Reading a nanobody interface on a deazaflavin-dependent oxidoreductase, one variant at a time

The target is a nitroreductase family deazaflavin-dependent oxidoreductase from the Terrabacteria group; the chain shown may be one domain of it. The binder is a nanobody of 118 residues, and both chains are numbered sequentially. All structures and binding outcomes here are computed by a prediction model; nothing has been measured in an assay.

Target: MKNTDPSKKNTPNLNRLAKQEYCYLTTTGRATGNPHEIEIWFGLNEATLYMLSGGGEASDWVKNLRHNASVNVRIGKEKFKGRARFVSKGKEDQMARHLLAGKYQGWREGRRLSEWARTALTVAVDLEILVINK

Starting binder: QVQLVQSGGGLVQAGGSLRLSCAASVRLYSINYIGWYRQAPGKQRELVADISEKGTTGYADSGKGRFTISRDNAKNTVYLQMNRLKPEDTAVYYCHALAFDGASPPAWGQGTQVTVSS

A model of the two together, with the target as the first chain:
């Protein structure tokens, strides 16, 4: 018998949330300290959320993340805290690009990635998910 | 919000040419990415050609050497020139755009039918 505590809030169904069309990312303004929310495409793999920035380092939300990596993310009605990181070239980066291109651009293995999916800056957010207790 | 209005499709004989147009509601330099996709009956949507904000172009193998994507920033319009058309190019063609900062919903044009008869 694993987690059966009836007083604990339900853990969000991450697979259902992964199918949502947008997330809402709140970053901290690097100059003002004010919250800035954007609606953006995302991929969700387990508790890690991925986004691609076509504007790369020139995007305001990326500049905000470089200053303060703490974020809030809303997917549907579910709200999460998280910490952003920039994904280095490698397996995670490639997986993130395929995840976004597959979800939104119809990409399939063996097909060319769009210039956006191929060249964008990859950002991950490690979502803070409640651990299920016994 | 970015709106994309397409024009330029139609019926053409094999070997002919068509130019598809995609006019954006915002200046093109505010758009990081514009691509042309197509979907034939019973098939999945596929990337045909795309162009970045800096003008870097890419082409799927199916249209390489026959298709040319271009942009006219003064008219806020992206074009797909399709030459030496084949019946296999018959599909609905969609233009698709992503904003520079990624913050707005992605835009898809309404679709333009291209029919190539033998």
């Amino acid at each position: 018998m694993k987690n059966t505590d009836p007083s604990k809030k339900n853990t969000p169904n991450l697979n259902r949330l992964a199918k949502q069309e947008y997330c809402y990312l709140t970053t901290t303004g690097r100059a003002t300290g004010n919250p800035h929310e954007i609606e953006i495409w995302f991929g969700l793999n387990e508790a890690t959320l991925y986004m691609l920035s076509g504007g790369g380092e020139a995007s305001d939300w990326v500049k905000n993340l470089r200053h303060n990596a703490s974020v809030n993310v809303r997917i549907g009605k579910e709200k999460f805290k998280g910490r952003a990181r920039f994904v280095s070239k490698g397996k995670e980066d490639q997986m993130a690009r395929h995840l976004l291109a597959g979800k939104y651009q119809g990409w399939r293995e063996g097909r060319r990635l769009s210039e956006w999916a191929r060249t964008a800056l990859t950002v991950a957010v490690d979502l803070e998910i409640l651990v299920i207790n016994k | 919000q970015v709106q994309l209005v397409q024009s330029g499709g139609g019926l053409v004989q094999a070997g002919g040419s068509l130019r598809l147009s995609c006019a954006a509601s915002v200046r093109l330099y505010s758009i990081n990415y514009i691509g042309w996709y197509r979907q034939a009956p019973g098939k999945q949507r596929e990337l045909v050609a795309d162009i970045s904000e800096k003008g870097t172009t890419g082409y799927a193998d199916s249209g390489k050497g026959r298709f040319t994507i271009s942009r006219d920033n003064a008219k806020n319009t992206v074009y797909l020139q399709m030459n030496r058309l084949k019946p296999e190019d018959t599909a609905v063609y969609y233009c698709h755009a992503l904003a520079f900062d990624g913050a707005s919903p992605p835009a898809w044009g309404q679709g333009t039918q291209v029919t190539v008869s033998s």

The site mixes greasy, polar and charged ground. Trp41 and Trp116 offer aromatic surface, Gly54 and Gly55 expose backbone in a loop, and Arg111, Arg112 and Glu115 bring charge. In the starting model, the binder's Tyr33 (CDR1) lies against Ser114, Glu115 and Trp116, while Asp50 (CDR2) pairs with Arg112. Leu98 (CDR3) covers both tryptophans, and the framework residue Glu46 forms a salt bridge with Arg111. Each variant below is built on the incumbent, the best design so far.

Problem: True or false: Tyr33Ala in CDR1, Gly58Arg in CDR2, and Leu98Asn and Gly102His in CDR3 together make the nanobody a weaker predicted binder.

Solution: True; it is predicted to be much weaker, and the incumbent stays. In the incumbent, Tyr33 rests on Ser114, Glu115 and Trp116, and Leu98 on Trp41 and Trp116, while Gly58 and Gly102 make only slight contact. The model can't place the variant reliably, so its new contacts are unknown. Alanine and asparagine probably give up greasy surface against the tryptophans, but the four mutations can't be separated.

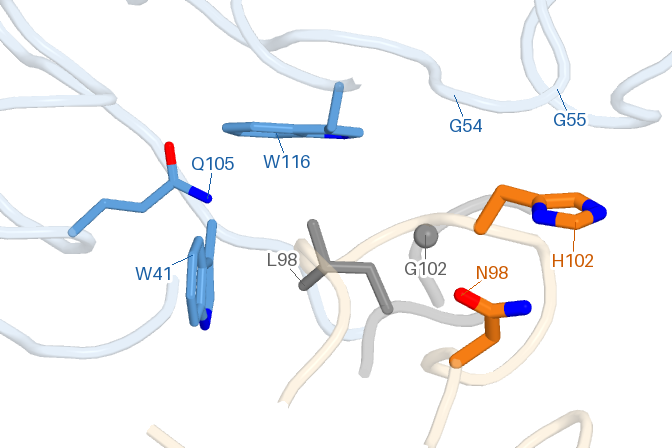
Leu98Asn and Gly102His, with the old side chains in gray, the new ones in orange and target residues Trp41, Gly54, Gly55, Gln105 and Trp116 in blue. The close-ups each come from a single predicted structure, whose polar contacts are dashed; only those that persist from model to model count as bonds in the text.

Problem: Is the variant with Gly58Ser in CDR2 and Leu98Ser, Asp101Trp and Pro106Val in CDR3 predicted to be a stronger or weaker binder than the incumbent?

Solution: Much weaker, so none of the four is kept. Leu98 covers Trp41 and Trp116, Pro106 lies on Tyr22 and Trp41, and the backbone of Asp101 hydrogen-bonds to Trp61. Again the model finds no dependable placement. Small, polar serine probably suits the tryptophans less well than leucine does, though any of its companions could also be to blame.

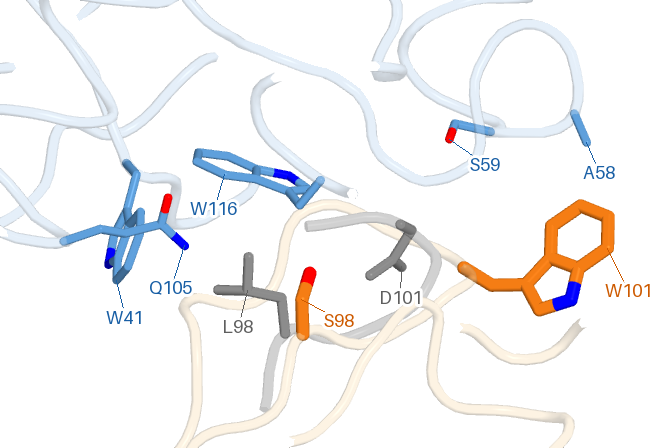
Leu98Ser and Asp101Trp, shown near target residues Trp41, Ala58, Ser59, Gln105 and Trp116.

Problem: What consequence does Asp50Ser, a lone mutation in CDR2, have for predicted binding?

Solution: Binding becomes much weaker, and Asp50 stays. This aspartate forms a salt bridge with the target's Arg112, and its side chain hydrogen-bonds to the backbone of Glu115, even though Glu115's own negative charge is close by. The variant's pose is too uncertain to read. Serine is polar but uncharged, so losing the attraction to Arg112 is a likely cause.

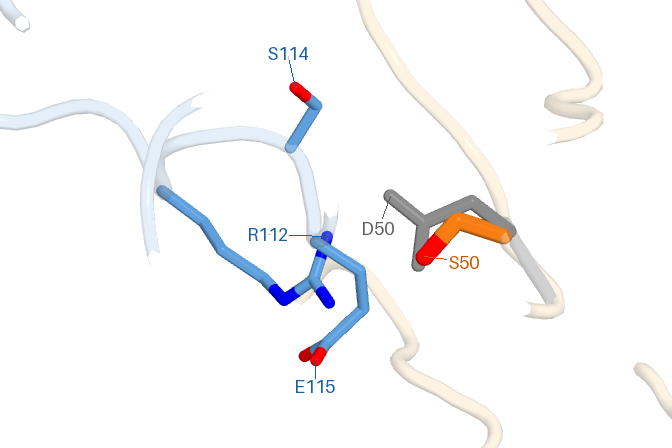
Asp50Ser, laid onto the earlier design's pose, with target residues Arg112, Ser114 and Glu115.

Problem: Is Gly58Ile, another lone CDR2 mutation, a neutral change as far as predicted binding goes?

Solution: No, it's strongly detrimental, and the glycine remains. Gly58 only grazes Arg112, so there is little contact to lose. The model gives no trustworthy position for the variant, and the contacts alone don't explain the drop. One inference is that a bulky, greasy side chain fits poorly where there was none.

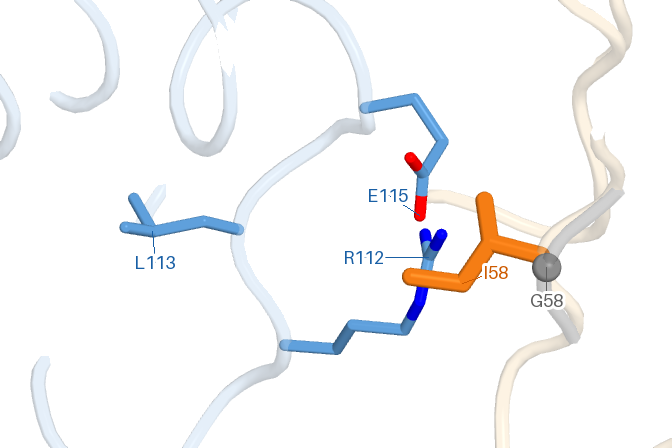
Gly58Ile, laid onto the earlier design's pose, with target residues Arg112, Leu113 and Glu115.

Problem: True or false: Asn32Asp and Tyr33Thr in CDR1, with Phe100Leu and Ala103Glu in CDR3, make the nanobody a weaker predicted binder.

Solution: True; it becomes weaker, and the incumbent stands. Asp32 still hydrogen-bonds to the backbone of Gly54 and adds Gly55. Thr33, however, just brushes Trp116, Leu100 loses the backbone hydrogen bond Phe100 had with Gly55, and Glu103 gives up most of Ala103's contact with Ile38. The binder also shifts, and Asp50 loses its salt bridge with Arg112. Reduced aromatic contact at position 33 may contribute, but the set can't be untangled.

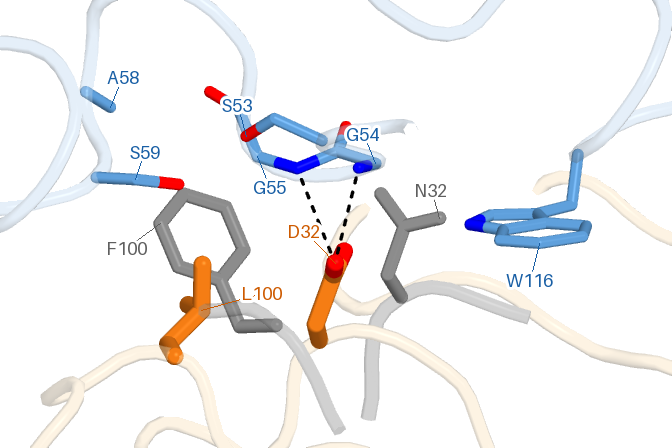
Asn32Asp and Phe100Leu beside target residues Ser53, Gly54, Gly55, Ala58, Ser59 and Trp116.

Problem: Is the variant with Asn32Arg in CDR1 and Phe100Tyr, Asp101Asn and Pro105Tyr in CDR3 predicted to be stronger or weaker than the incumbent?

Solution: Weaker, and nothing is carried forward. Arg32 loses Asn32's hydrogen bond to the backbone of Gly54, and Tyr100 loses the backbone pairing with Gly55. Asn101 no longer bonds to Trp61, and Tyr105 keeps only light contact with Tyr22. The pose moves: Tyr33 gains a hydrogen bond to Thr119, but Asp50 again loses Arg112. The lost polar contacts plausibly outweigh the gains, with no single mutation identified as the cause.

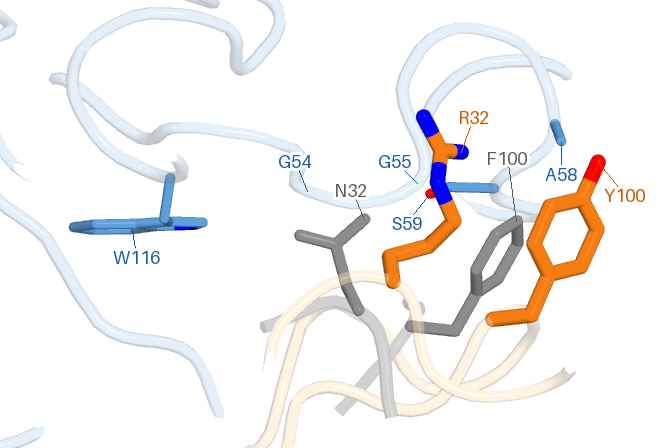
Asn32Arg and Phe100Tyr beside target residues Gly54, Gly55, Ala58, Ser59 and Trp116.

Problem: What consequence does Gly102Asp, a single mutation in CDR3, have for predicted binding?

Solution: Binding becomes stronger, and Asp102 joins the incumbent. Gly102 had only faint contact with Glu39 and Ile40. Asp102 hydrogen-bonds to Ser53 and Trp61, and to the backbone of Gly54 and Gly55. The likely reason is simple: glycine has no side chain to offer these polar partners, and aspartate does.

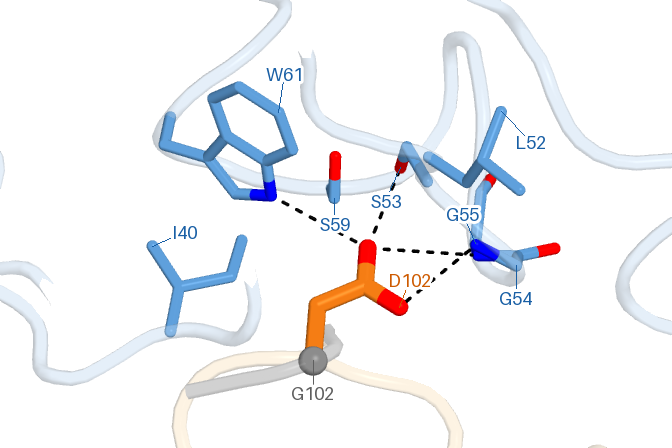
Gly102Asp with target residues Ile40, Leu52, Ser53, Gly54, Gly55, Ser59 and Trp61.

Problem: Is the combination of Tyr33Trp in CDR1, Tyr59Asp in CDR2, and Leu98Phe and Asp102Glu in CDR3 neutral for predicted binding?

Solution: No, it's beneficial, and all four mutations are carried forward. Trp33 keeps Glu115 and Trp116 and reaches Gly54. Phe98 still covers Trp41 and Trp116, now with an aromatic ring. Asp59 forms a salt bridge with Arg112 as Asp50 loses its own, and Glu102 bonds to Ser59 and Trp61. The pose shifts too. Aromatic surface near tryptophans and an acid near arginine are both sensible chemistry, but the gain belongs to the group.

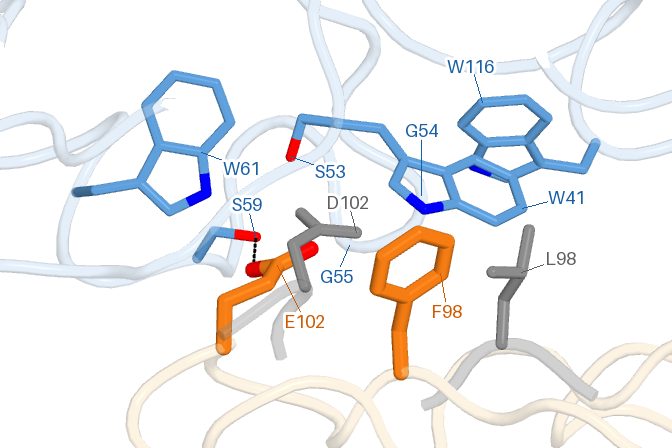
Leu98Phe and Asp102Glu with target residues Trp41, Ser53, Gly54, Gly55, Ser59, Trp61 and Trp116.

Problem: True or false: Asp50Leu in CDR2, with Asp101Thr, Glu102Leu and Pro105Asn in CDR3, makes the nanobody a weaker predicted binder.

Solution: True; it becomes much weaker, and the incumbent is unchanged. Asp50 now hydrogen-bonds to the backbone of Glu115 and Trp116, and Glu102 to Ser59 and Trp61. The variant has no reliable modelled pose. Leucine can't make side-chain hydrogen bonds, so both substitutions probably hurt, though their shares are unknown.

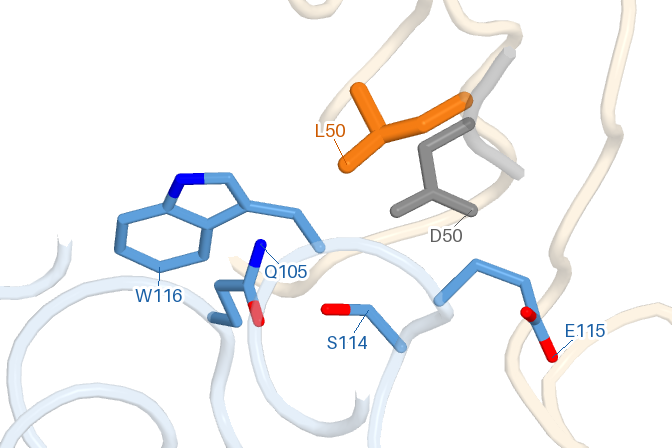
Asp50Leu, laid onto the earlier design's pose, with target residues Gln105, Ser114, Glu115 and Trp116.

Problem: Is the variant with Trp33Phe in CDR1 and Ala99Leu in CDR3 predicted to be stronger or weaker than the incumbent?

Solution: Stronger, and both mutations are kept. Phe33 holds the same three neighbors as Trp33: Gly54, Glu115 and Trp116. Residue 99 has no lasting target contact before or after. Elsewhere, Thr56 gains a hydrogen bond to Glu115 and Phe100 settles against Gly55. Phenylalanine evidently retains enough aromatic surface in the model, but the contacts don't show which mutation brings the improvement.

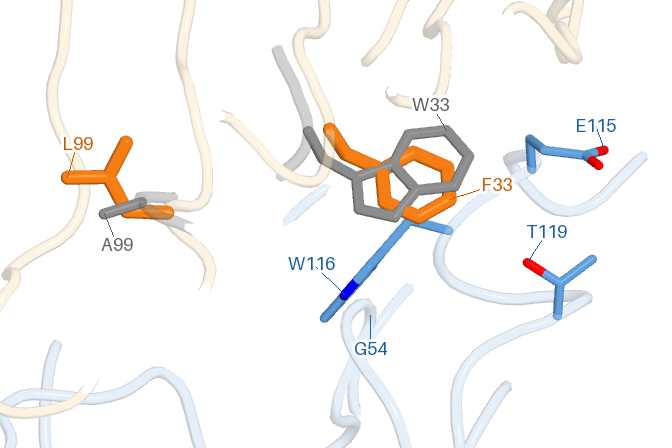
Trp33Phe and Ala99Leu with target residues Gly54, Glu115, Trp116 and Thr119.

Problem: What consequence do Asp59Glu in CDR2 and Asp101Glu in CDR3 have for predicted binding?

Solution: Essentially none, so the incumbent keeps both aspartates. Asp59 has by now slipped to a light touch on Arg112, and Glu59 restores the salt bridge. Against that, Glu101 sits close to the target's Asp60, where like charges should repel, and Asn32 loses its hydrogen bonds to the backbone of Gly54 and Gly55. Gains and losses may roughly cancel.

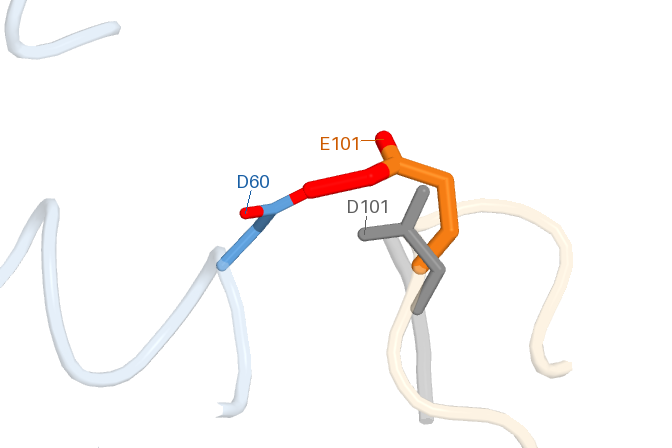
Asp101Glu with target residue Asp60.

Problem: Is Thr56Gly, alone in CDR2, a neutral change for predicted binding?

Solution: Yes, about neutral, and Thr56 stays. Threonine hydrogen-bonds to Glu115 and rests against it; glycine, lacking a side chain, scarcely reaches it. The near-level result suggests this contact adds little to the modelled binding.

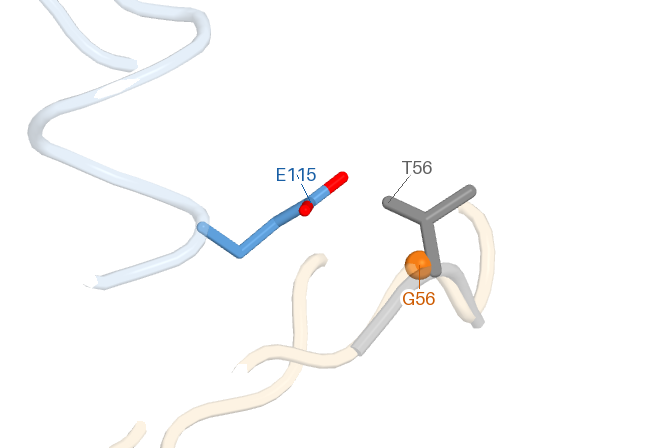
Thr56Gly with target residue Glu115.

Problem: True or false: Phe33Tyr in CDR1, Asp50Lys and Thr57Arg in CDR2, and Pro106Ile in CDR3 make the nanobody a weaker predicted binder.

Solution: True; it is much weaker, and the incumbent holds. Phe33 lies on Gly54, Glu115 and Trp116, while Asp50 hydrogen-bonds to the backbone of Glu115 and Trp116. Thr57 and Pro106 contribute little. No believable pose emerges. Replacing Asp50 with a longer, oppositely charged lysine is a plausible culprit, but the variant doesn't isolate it.

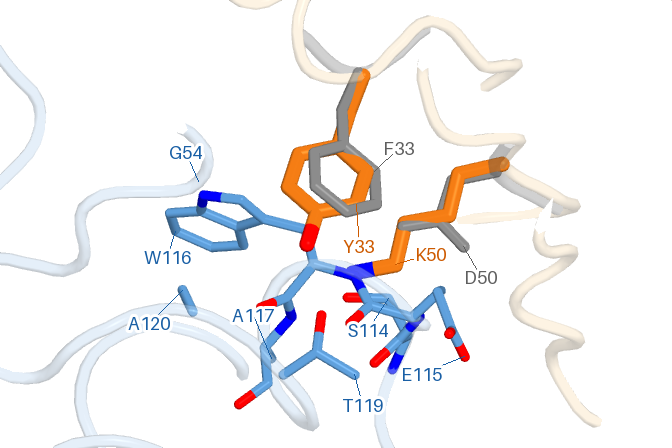
Phe33Tyr and Asp50Lys, laid onto the earlier design's pose, with target residues Gly54, Ser114, Glu115, Trp116, Ala117, Thr119 and Ala120.

Problem: Is the variant with Asn32Ser in CDR1, Thr56Gly and Gly58Ser in CDR2, and Glu102Asp in CDR3 predicted to be stronger or weaker than the incumbent?

Solution: Neither; it is about on par, and the incumbent stays. Ser32 loses Asn32's hydrogen bonds to the backbone of Gly54 and Gly55, and Gly56 loses most contact with Glu115. In return, Ser58 hydrogen-bonds to the backbone of Glu115. Asp102 leaves the like-charged Asp60 for Ile38. The new polar contact at 58 may offset what is lost nearby.

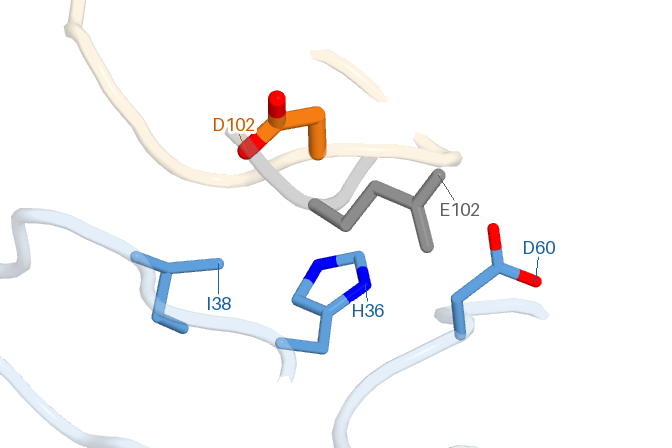
Glu102Asp with target residues His36, Ile38 and Asp60.

Problem: What consequence do Thr56Ser and Thr57Ile in CDR2, with Phe98Pro and Glu102Gln in CDR3, have for predicted binding?

Solution: Almost none, and the incumbent is retained. Ser56 still touches Glu115 but loses the hydrogen bond, and Ile57 changes little. Pro98 abandons Trp41 and Trp116, and Gln102 leaves Asp60. Phe100, meanwhile, moves onto Ile40 and Trp41, so its aromatic surface may partly replace that of Phe98.

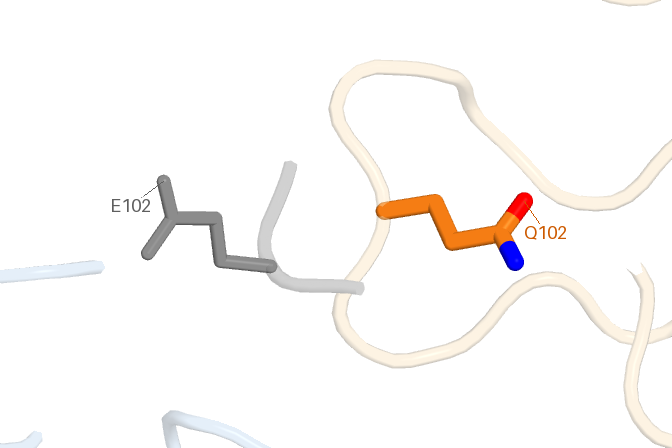
Glu102Gln, with the old binder laid onto the new pose and no target residue close enough to be drawn.

The incumbent at this point is the overall best: the start plus Tyr33Phe, Tyr59Asp, Leu98Phe, Ala99Leu and Gly102Glu. It is predicted to bind far more strongly than the starting design, with a confidently modelled interface.

Final binder: QVQLVQSGGGLVQAGGSLRLSCAASVRLYSINFIGWYRQAPGKQRELVADISEKGTTGDADSGKGRFTISRDNAKNTVYLQMNRLKPEDTAVYYCHAFLFDEASPPAWGQGTQVTVSS

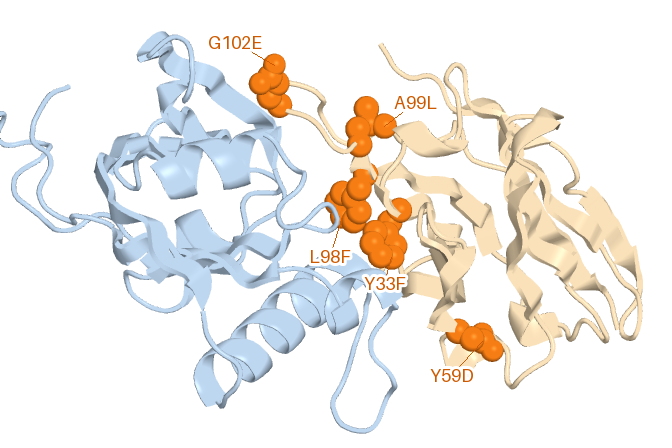
The whole final complex, with the target in pale blue, the binder in pale orange and the side chains that differ from the start as orange spheres.

What does this target want from a binder? The predictions favor an aromatic residue at position 33, against Gly54, Glu115 and Trp116. Tryptophan and phenylalanine appear in improved variants, while alanine and threonine appear in weaker ones. Tyrosine served the start, but failed later in a mixed set.

Position 50 favors aspartate most clearly. Serine alone costs much of the predicted binding, and leucine and lysine appear only in much weaker combinations. Position 102 favors a polar side chain over glycine: aspartate alone helps, glutamate belongs to an improved set, and glutamine is tolerated in another. Histidine and leucine there accompany poor results.

At position 98, a greasy side chain suits Trp41 and Trp116, and asparagine and serine are best avoided. Still, proline is tolerated in one combination, so the contact isn't indispensable. Phe100 is worth keeping, since leucine and tyrosine came only in weaker sets. At position 58, avoid bulk such as isoleucine; serine has mixed results. Position 56 is forgiving, and an acid at 59 can reach Arg112, though its separate value is unproven. Lastly, be wary of placing more negative charge near Asp60.